Student: The target here is a DUF1643 domain-containing protein, and the binder is a 72-residue minibinder. These are the two sequences I'm starting from.
Target: MIKGAIKNKQNRYQLWRIWNKEKPLILFILLNPSNADEKNDDKTVKKLICFTKIFEYGGFYLGNLYSLTTSTPSPAKFISDEARNIEHIEIMKKKCKQVVVGWGNLGKYPNWLIDKRIKPMCFGVNKNGTPKHPLYLSYETELLNYPL
Starting binder: QLTLEELEELLLETFVGVQRVARRIRFLKEFAEENGKDSSNSEETLKKLKSIKKILKELYKIVKEKKKEKEQ

Here is the predicted structure of the unmutated complex.
């Protein structure tokens, strides 16, 4: 398995886990970085590995709406890092066949993520229209087209 | 000898493999039905895989309970 991340002291812009380069890759876009890094998997990354194997993809890249690693997101703080985060998401998107969004109830679909060439998918839709975060979902959950 | 943590991980990996196969069989069943073809073998296989998943979930629950007891 190829593991890596692009990060600094306070931000993580990319994380990847790849075990079969002969298969297509998924780009997951969640809310904010967890504690996972180039070597260590947290609960969220472990869940994504399992889902990606079930869906028969060869691995994934992980990006976020906000690049700052925190347990309490702050839009003012994340806005200051937005341009760099967008550049990294565009790099990862070019390497992946599918985009899956799952930032939960606190995120909104940003205008910079709208791309007519790629139709986003999700694990499901919350009552407020946001895409469900994968952490607490059953492994029997299927991917759906995300309504834009 | 497997630790409880290693056994938990192995059961999860086994469940992931079974679920992957079950997904593929379900797609084959759906394709056969859309084309007016027999899907009874696929349906029988899905029932067996469902039973296997149930057993794996029960074993996983037992391992989690034993880990809880060890931590106390």
How does the binder sit on the target?

Tutor: It lays its first helix over a patch made of target helix residues Cys50, Lys53, Ile54 and Phe55 and target loop residues Glu56, Tyr139, Glu140 and Glu142. The binder's Leu12, Phe15 and Val16 cover the greasier part: Leu12 meets Cys50 and Tyr139, Phe15 meets Tyr139, and Val16 meets Cys50 and Ile54. Gln19 lies against Ile54 and Glu140, and Arg20 against Ile54 and Glu56. Several charged pairs surround them. Binder Arg23 and Arg26 pair with target Glu142, Arg24 with Glu56, and Lys53 and Lys57, on the binder's second helix, with Glu140. Both proteins have a Lys53, so I'll always say whose I mean. Keep in mind that the structures and the binding changes we discuss are a computer model's predictions; nobody has observed them in an experiment.

Student: The first design carries p.Gln19Asn and p.Arg24Phe. Does it bind the target more tightly than the parent sequence does?

Tutor: No, far less tightly, by prediction. Gln19 touches target Ile54 and Glu140, and Arg24 pairs with target Glu56. With both replaced, the model no longer settles on a reliable arrangement, so the new contacts can't be read. Phenylalanine has no charge to offer Glu56, which may contribute, but the two mutations aren't separated. The parent sequence stays as it is.

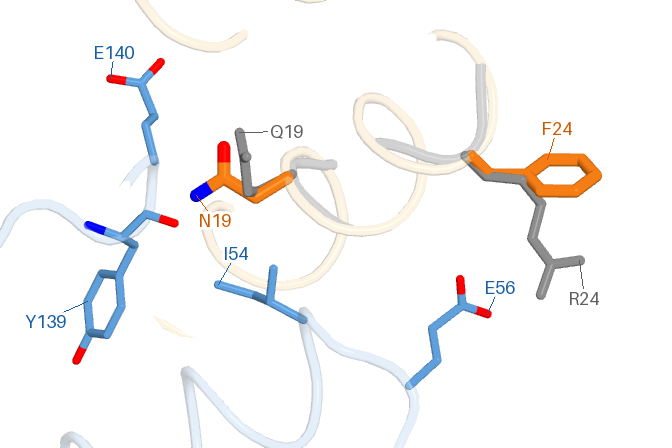
Close-up of p.Gln19Asn and p.Arg24Phe laid onto the earlier design's pose, old side chains gray, new ones orange, and target residues Ile54, Glu56, Tyr139 and Glu140 blue. Only one of the repeated predictions is pictured each time, with dashes for its possible hydrogen bonds; the text goes by what most predictions agree on, which may be fewer bonds.

Student: Next come p.Val21Leu and p.Phe27His, both on the first helix. Do they impair binding to the target?

Tutor: No, the model expects them to improve it. Neither residue has a steady contact with the target before or after the change, so the contacts don't explain the gain. Nor can we say which mutation matters. Both are carried forward, and the parent sequence now has Leu21 and His27.

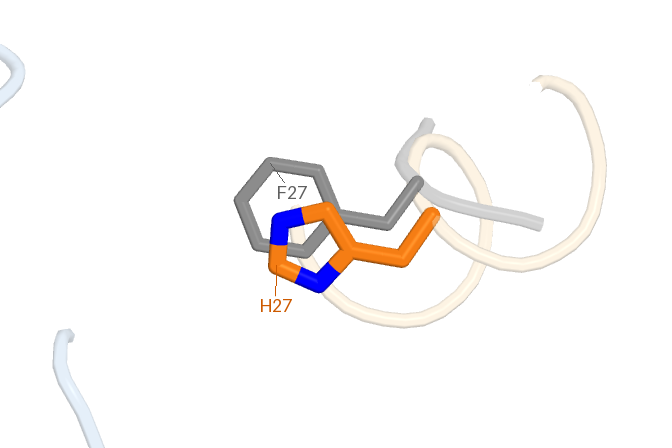
Close-up of p.Phe27His, with no target residue close enough to be drawn.

Student: From that parent, take p.Arg23Lys on helix 1 with p.Lys57Leu on helix 2. Would you estimate that they strengthen, weaken or preserve binding?

Tutor: They weaken it greatly, by this estimate. In the parent, Arg23 pairs with target Glu142, lies against Phe55 and Glu142, and hydrogen-bonds to the backbone of Ile54. Binder Lys57 pairs with target Glu140. The variant's pose is too uncertain to show what replaces these contacts. Leucine can't form a charge pair with Glu140, a likely cost, though the lysine at 23 could matter as much. Both mutations are dropped.

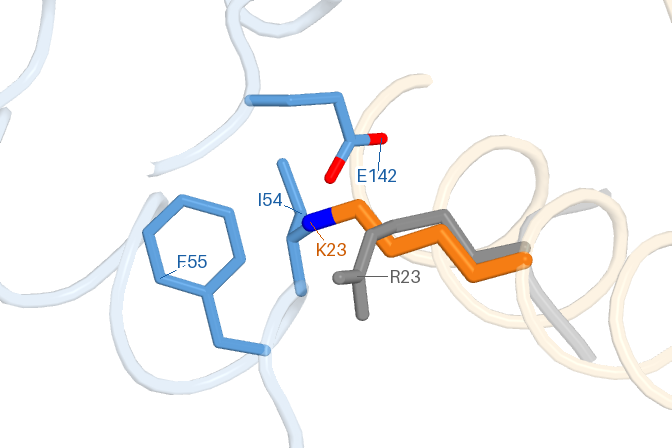
Close-up of p.Arg23Lys laid onto the earlier design's pose, with target residues Ile54, Phe55 and Glu142.

Student: Suppose p.Leu12Ser and p.Arg23Lys are the only differences from the parent sequence. Does binding remain the same?

Tutor: No, it is predicted to drop sharply. Leu12 covers target Cys50 and Tyr139, whereas Ser12 has no steady contact. Lys23 keeps the charge pair with Glu142 and touches Ile54, but gives up Phe55 and the hydrogen bond to the backbone of Ile54. It also ends up near the binder's own Arg20, another positive charge. A small, polar serine probably covers this greasy spot poorly, but the shares of the two mutations are unknown. The parent is unchanged.

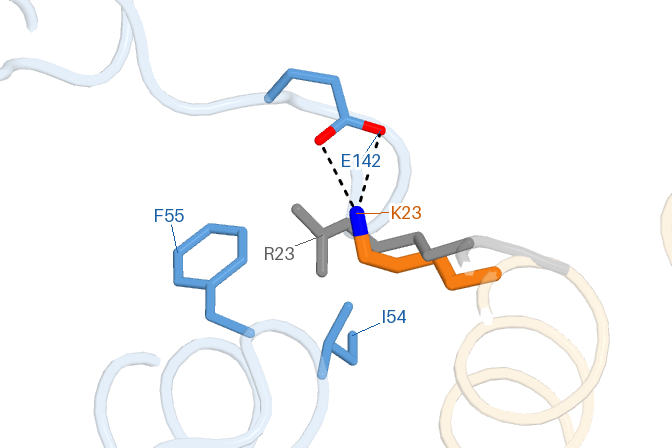
Close-up of p.Arg23Lys, with target residues Ile54, Phe55 and Glu142.

Student: What about p.Phe15Ser with p.Val16Pro? Does that variant bind more tightly than the parent?

Tutor: No, much less tightly in the model. Phe15 rests on target Tyr139 and Glu140, and Val16 on Cys50 and Ile54. After the change, no trustworthy pose emerges. Serine lacks phenylalanine's bulk and aromatic ring, and proline is a poor fit inside a helix, so either could be responsible. Neither goes forward.

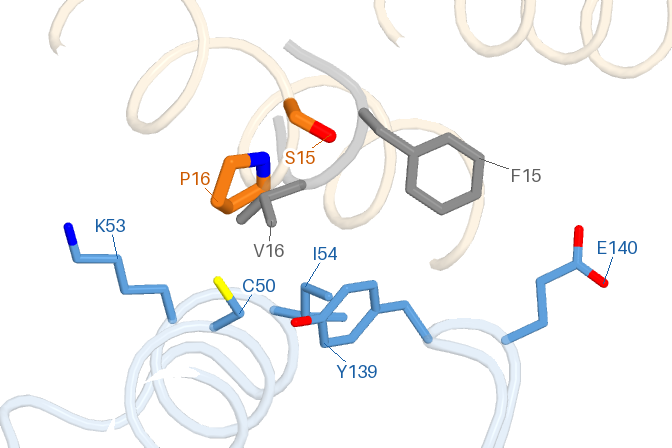
Close-up of p.Phe15Ser and p.Val16Pro, with target residues Cys50, Lys53, Ile54, Tyr139 and Glu140.

Student: Now a single mutation, p.Leu12His. Does it impair binding?

Tutor: Yes, severely, according to the prediction. His12 still touches target Cys50 but loses Tyr139. Elsewhere, Arg23 loses its hydrogen bond to the backbone of Ile54 and binder Lys57 its pairing with Glu140, while Gln19 reaches Tyr139 and His27 hydrogen-bonds to Glu142. Those gains evidently don't compensate. Histidine is more polar than leucine, which probably suits this greasy contact less well. Leu12 stays.

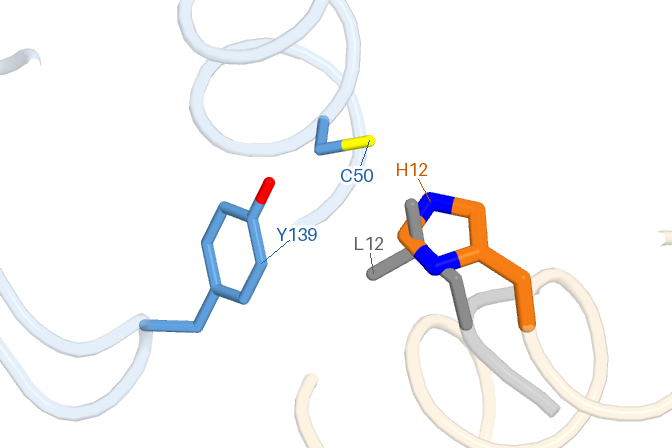
Close-up of p.Leu12His, with target residues Cys50 and Tyr139.

Student: And p.Gln19His on its own: does it strengthen, weaken or preserve binding, in your best estimate?

Tutor: It weakens binding, and by a large margin, in this estimate. Yet His19 touches the same target residues as Gln19, Ile54 and Glu140. The listed contacts simply don't account for the loss. The parent keeps Gln19.

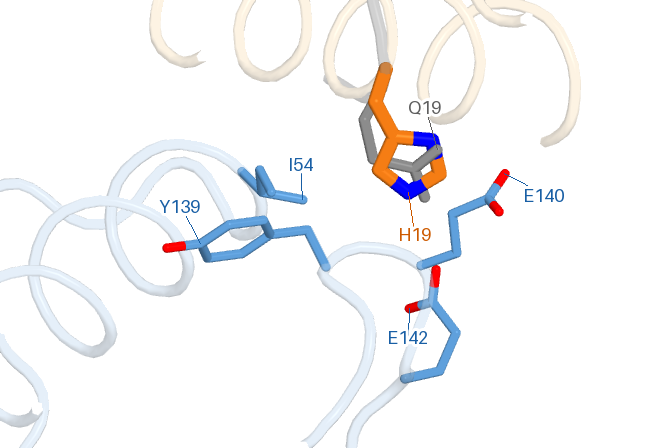
Close-up of p.Gln19His, with target residues Ile54, Tyr139, Glu140 and Glu142.

Student: If p.Val16Lys and p.Arg23Lys are the only changes, does binding stay the same?

Tutor: No, the model has it falling steeply. Val16 sits on target Cys50 and Ile54, and Arg23 makes its contacts with Ile54, Phe55 and Glu142. The variant has no dependable pose, so its contacts are unknown. A charged lysine is probably a poor substitute for valine against Cys50 and Ile54, but p.Arg23Lys clouds the test. The parent carries on unaltered.

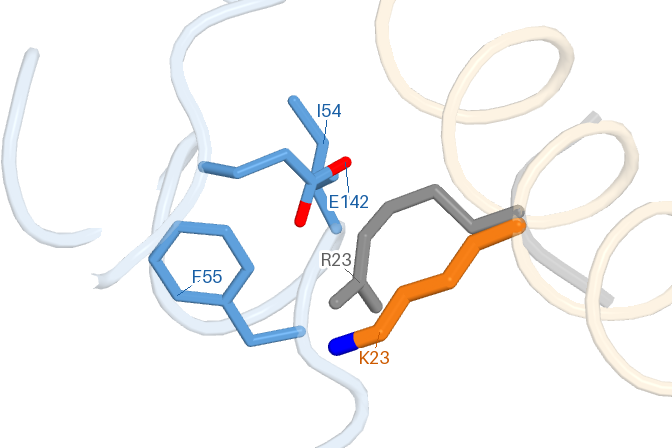
Close-up of p.Arg23Lys laid onto the earlier design's pose, with target residues Ile54, Phe55 and Glu142.

Student: Position 23 keeps coming up in pairs. With p.Arg23Leu alone, is binding tighter than in the parent?

Tutor: No, it is predicted to be weaker, though the drop isn't among the largest. Leu23 still lies against target Glu142, but the charge pair, the hydrogen bond to the backbone of Ile54 and the contact with Phe55 all go. Binder Lys53 gains some packing on Glu140. The likely reason for the loss is that leucine has no positive charge to answer Glu142. Arg23 is retained.

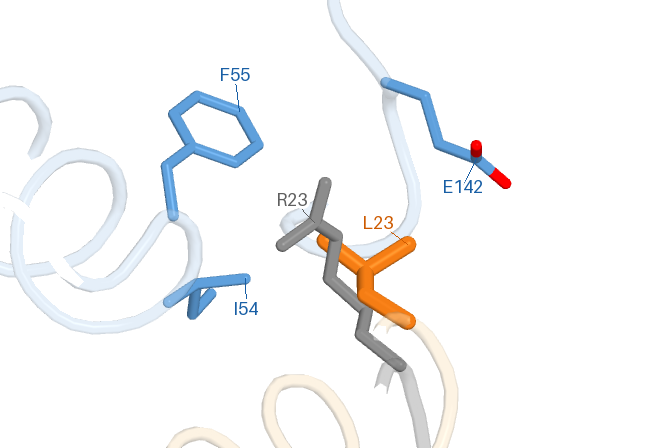
Close-up of p.Arg23Leu, with target residues Ile54, Phe55 and Glu142.

Student: Does p.Arg20Leu impair binding to the target?

Tutor: No, predicted binding is left about where it was. Leu20 touches the same target residues as Arg20, Ile54 and Glu56, and Arg23 adds a contact with Ile54. Arg20 has no charge pair with the target in the parent, so losing its charge may cost little here. With no clear gain, the mutation isn't adopted.

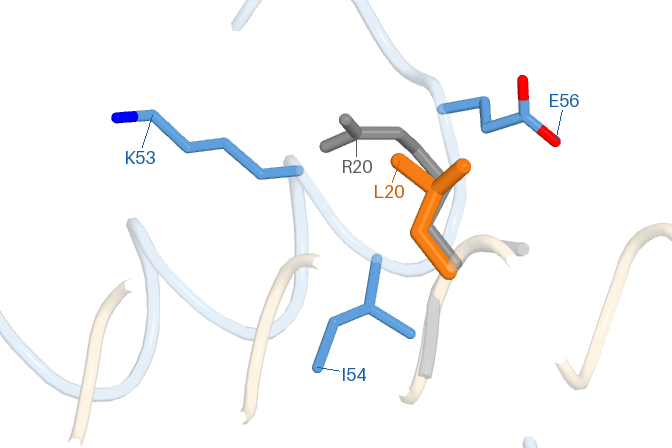
Close-up of p.Arg20Leu, with target residues Lys53, Ile54 and Glu56.

Student: Then p.Arg20Ile at the same position. Strengthens, weakens or preserves?

Tutor: Strengthens, by this estimate. Ile20 keeps Ile54 and Glu56 and also touches target Lys53, a contact that neither Arg20 nor Leu20 makes. That extra contact may be part of the gain, though it is a small difference to lean on. This mutation is carried forward, so the parent sequence now has Ile20, Leu21 and His27.

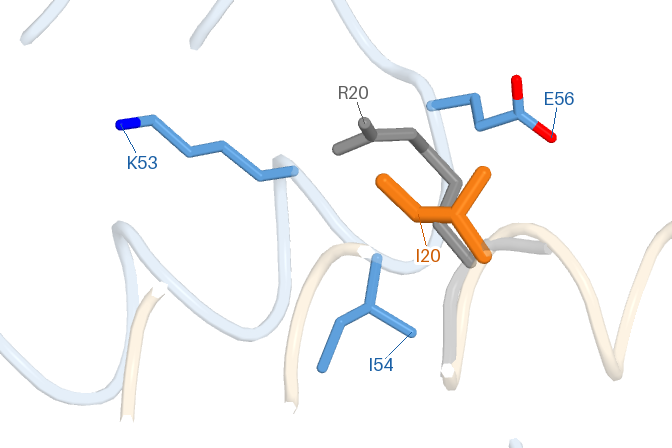
Close-up of p.Arg20Ile, with target residues Lys53, Ile54 and Glu56.

Student: On this new parent, try p.Phe15Val with p.Lys53Ala in the binder. Would binding remain the same?

Tutor: No, it is expected to decrease. Val15 only grazes target Tyr139 and no longer reaches Glu140, and Ala53 loses the charge pair with Glu140. Leu12 also comes away from Tyr139. In return, Gln19 touches Tyr139 and Arg23 touches Ile54. Valine is smaller than phenylalanine and alanine is uncharged, so both changes plausibly hurt, in unknown proportion. The parent holds.

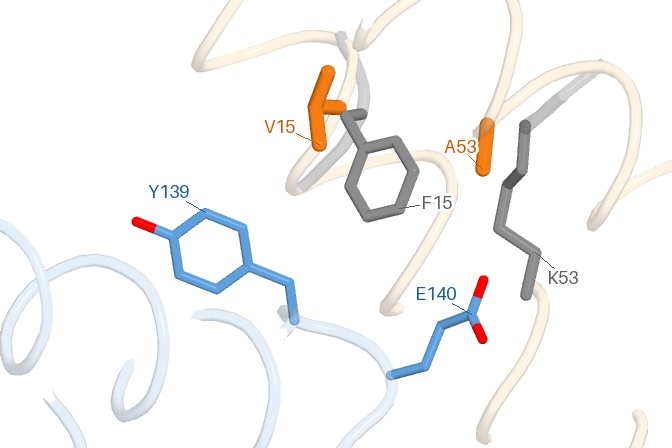
Close-up of p.Phe15Val and p.Lys53Ala, with target residues Tyr139 and Glu140.

Student: Does p.Lys53His in the binder, by itself, give tighter binding than the parent sequence?

Tutor: No, the prediction is weaker binding. His53 has no steady contact with the target, so the pairing with Glu140 is gone. Leu12 loses Tyr139, Phe15 loses Glu140, and Val16 trades Cys50 for target Lys53. His27 does gain a hydrogen bond to Glu142. Histidine is less reliably charged than lysine, which probably makes it a weaker partner for Glu140. Binder Lys53 remains.

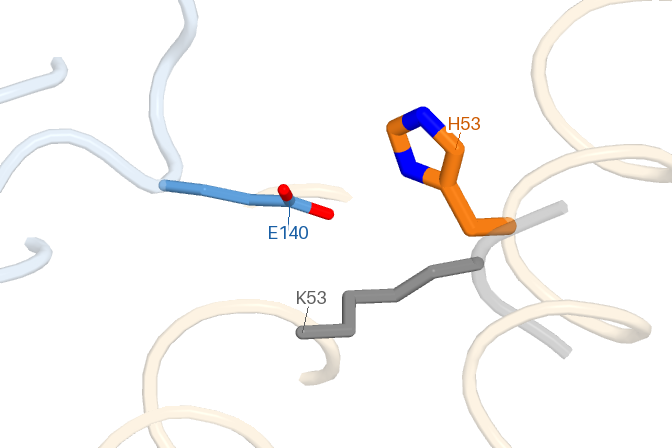
Close-up of the binder's p.Lys53His, with target residue Glu140.

Student: Do p.Phe15Leu and p.Ile20Leu together impair binding?

Tutor: Yes, badly, in the model. Leu15 has no steady contact where Phe15 covers target Tyr139 and Glu140. Leu20 keeps Ile54 and Glu56 but misses target Lys53. Arg23 loses its hydrogen bond to the backbone of Ile54, while Gln19 picks up Tyr139. The missing aromatic ring at 15 is a reasonable suspect, but this design can't isolate it. Both mutations are discarded.

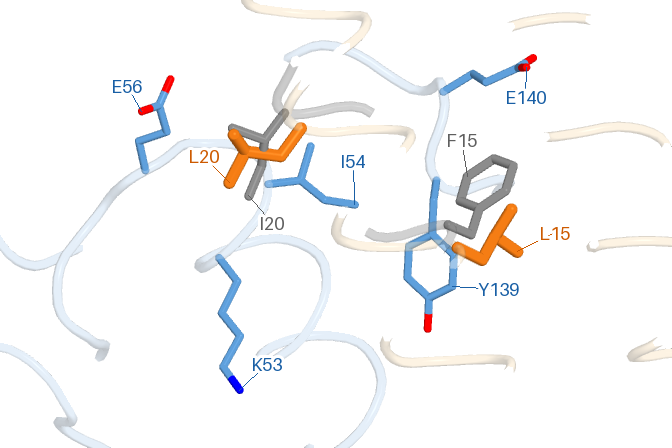
Close-up of p.Phe15Leu and p.Ile20Leu, with target residues Lys53, Ile54, Glu56, Tyr139 and Glu140.

Student: What is your best estimate for p.Arg24Trp: stronger, weaker or unchanged?

Tutor: Weaker, by this estimate. Trp24 still lies against target Glu56 and hydrogen-bonds to it, but the charge pair made by Arg24 is lost. Ile20 also loses its contact with target Lys53. An uncharged tryptophan is probably a poorer match for an acidic residue than arginine. Arg24 stays in the parent.

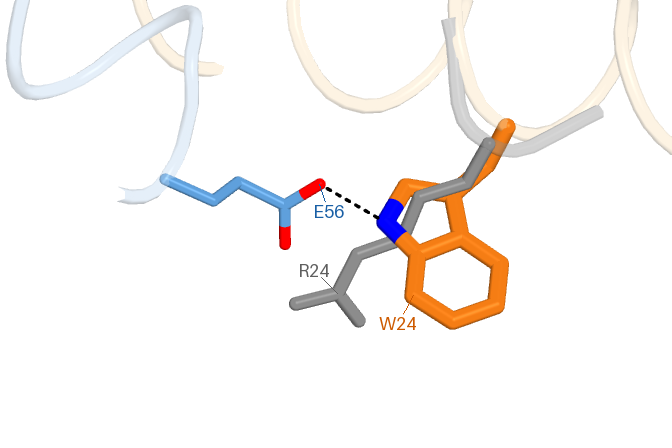
Close-up of p.Arg24Trp, with target residue Glu56.

Student: If p.Phe15Tyr and p.Ile20Gln are the only differences, does binding hold steady?

Tutor: No, it is predicted to decrease. Tyr15 still rests on target Tyr139 and hydrogen-bonds to Glu140. Gln20 touches target Lys53 and Ile54 and hydrogen-bonds to the backbone of Lys53, but leaves Glu56. Gln19 loses Glu140, and so does binder Lys57, which gives up its charge pair. New hydrogen bonds apparently don't make up for those losses, and the blame can't be divided between the two mutations. The parent is kept.

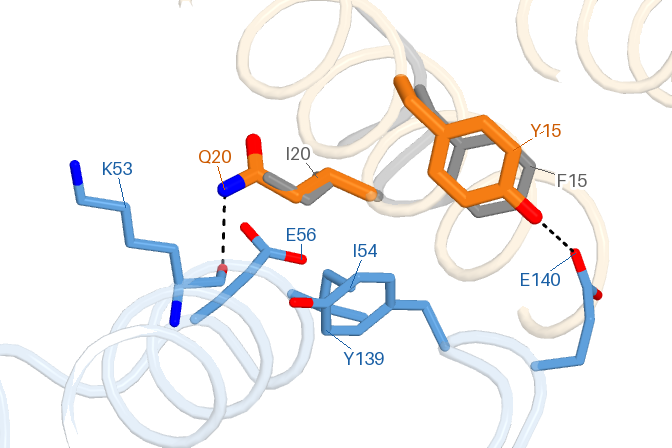
Close-up of p.Phe15Tyr and p.Ile20Gln, with target residues Lys53, Ile54, Glu56, Tyr139 and Glu140.

Student: And p.Arg23Glu alone: tighter than the parent?

Tutor: No, far less tight, the model predicts. Arg23 pairs with target Glu142, and glutamate reverses that charge, so two negative groups would probably repel each other. No reliable pose comes out, so the actual contacts can't be described. Arg23 stays.

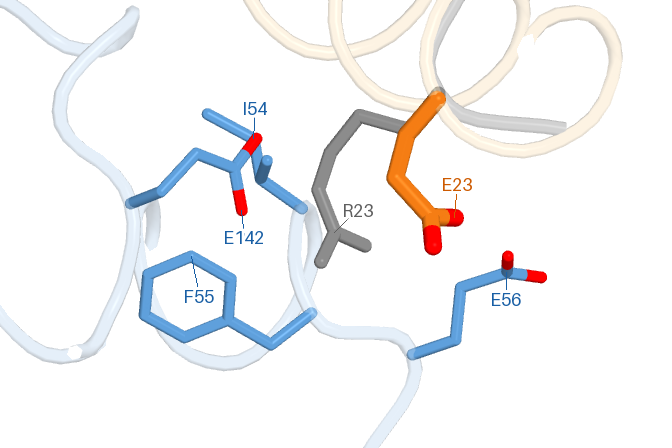
Close-up of p.Arg23Glu laid onto the earlier design's pose, with target residues Ile54, Phe55, Glu56 and Glu142.

Student: Which sequence is the best overall, then?

Tutor: The parent sequence as it now stands: the starting binder plus p.Arg20Ile, p.Val21Leu and p.Phe27His. Its predicted binding is far better than the start's, and its modelled interface is a confident one.
Best binder: QLTLEELEELLLETFVGVQILARRIRHLKEFAEENGKDSSNSEETLKKLKSIKKILKELYKIVKEKKKEKEQ

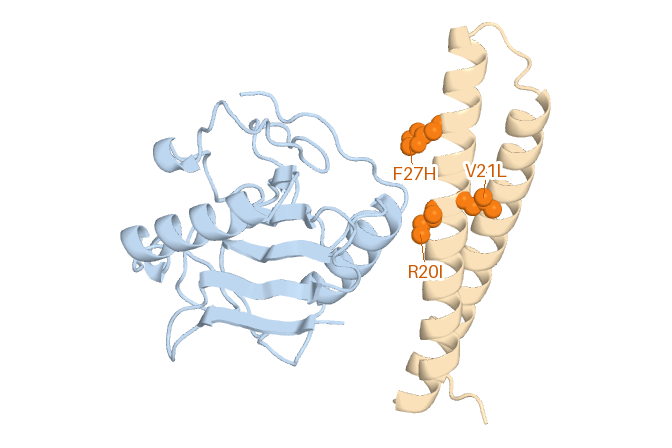
The whole final complex, target pale blue and binder pale orange, with the side chains that differ from the start as orange spheres.

Student: What does this target want from a binder?

Tutor: The predictions favor a greasy stripe along the first helix, flanked by positive charge. At 12, they favor leucine over Cys50 and Tyr139; histidine alone does much worse, and serine fails in a pair. At 15, phenylalanine is the safest choice against Tyr139 and Glu140, and at 16, valine against Cys50 and Ile54. Every replacement at those two positions came with a second mutation, so that advice is less certain.

At 20, isoleucine is preferred over Ile54, Glu56 and target Lys53, while leucine performs about like the original arginine. Glutamine there is tested only alongside a change at 15.

The acidic residues call for positive partners. Arg23 answers Glu142 and also reaches Ile54 and Phe55. Losing its charge weakens predicted binding, and reversing it is much worse. Lysine at 23 appears only in poor pairs, so it remains unproven. Arg24 suits Glu56 better than tryptophan does. Binder Lys53 suits Glu140 better than histidine does. Lys57 also pairs with Glu140, but its replacement is never isolated, and Arg26, which pairs with Glu142, is never varied.

Two cautions remain. Gln19 is best left alone, since histidine does far worse there for reasons the contacts don't show. And Leu21 and His27 help as a pair without steady contact in the final model, so residues outside the interface can matter too. What the predictions advise against is polar or charged side chains on the greasy stripe, and neutral or negative ones facing the glutamates.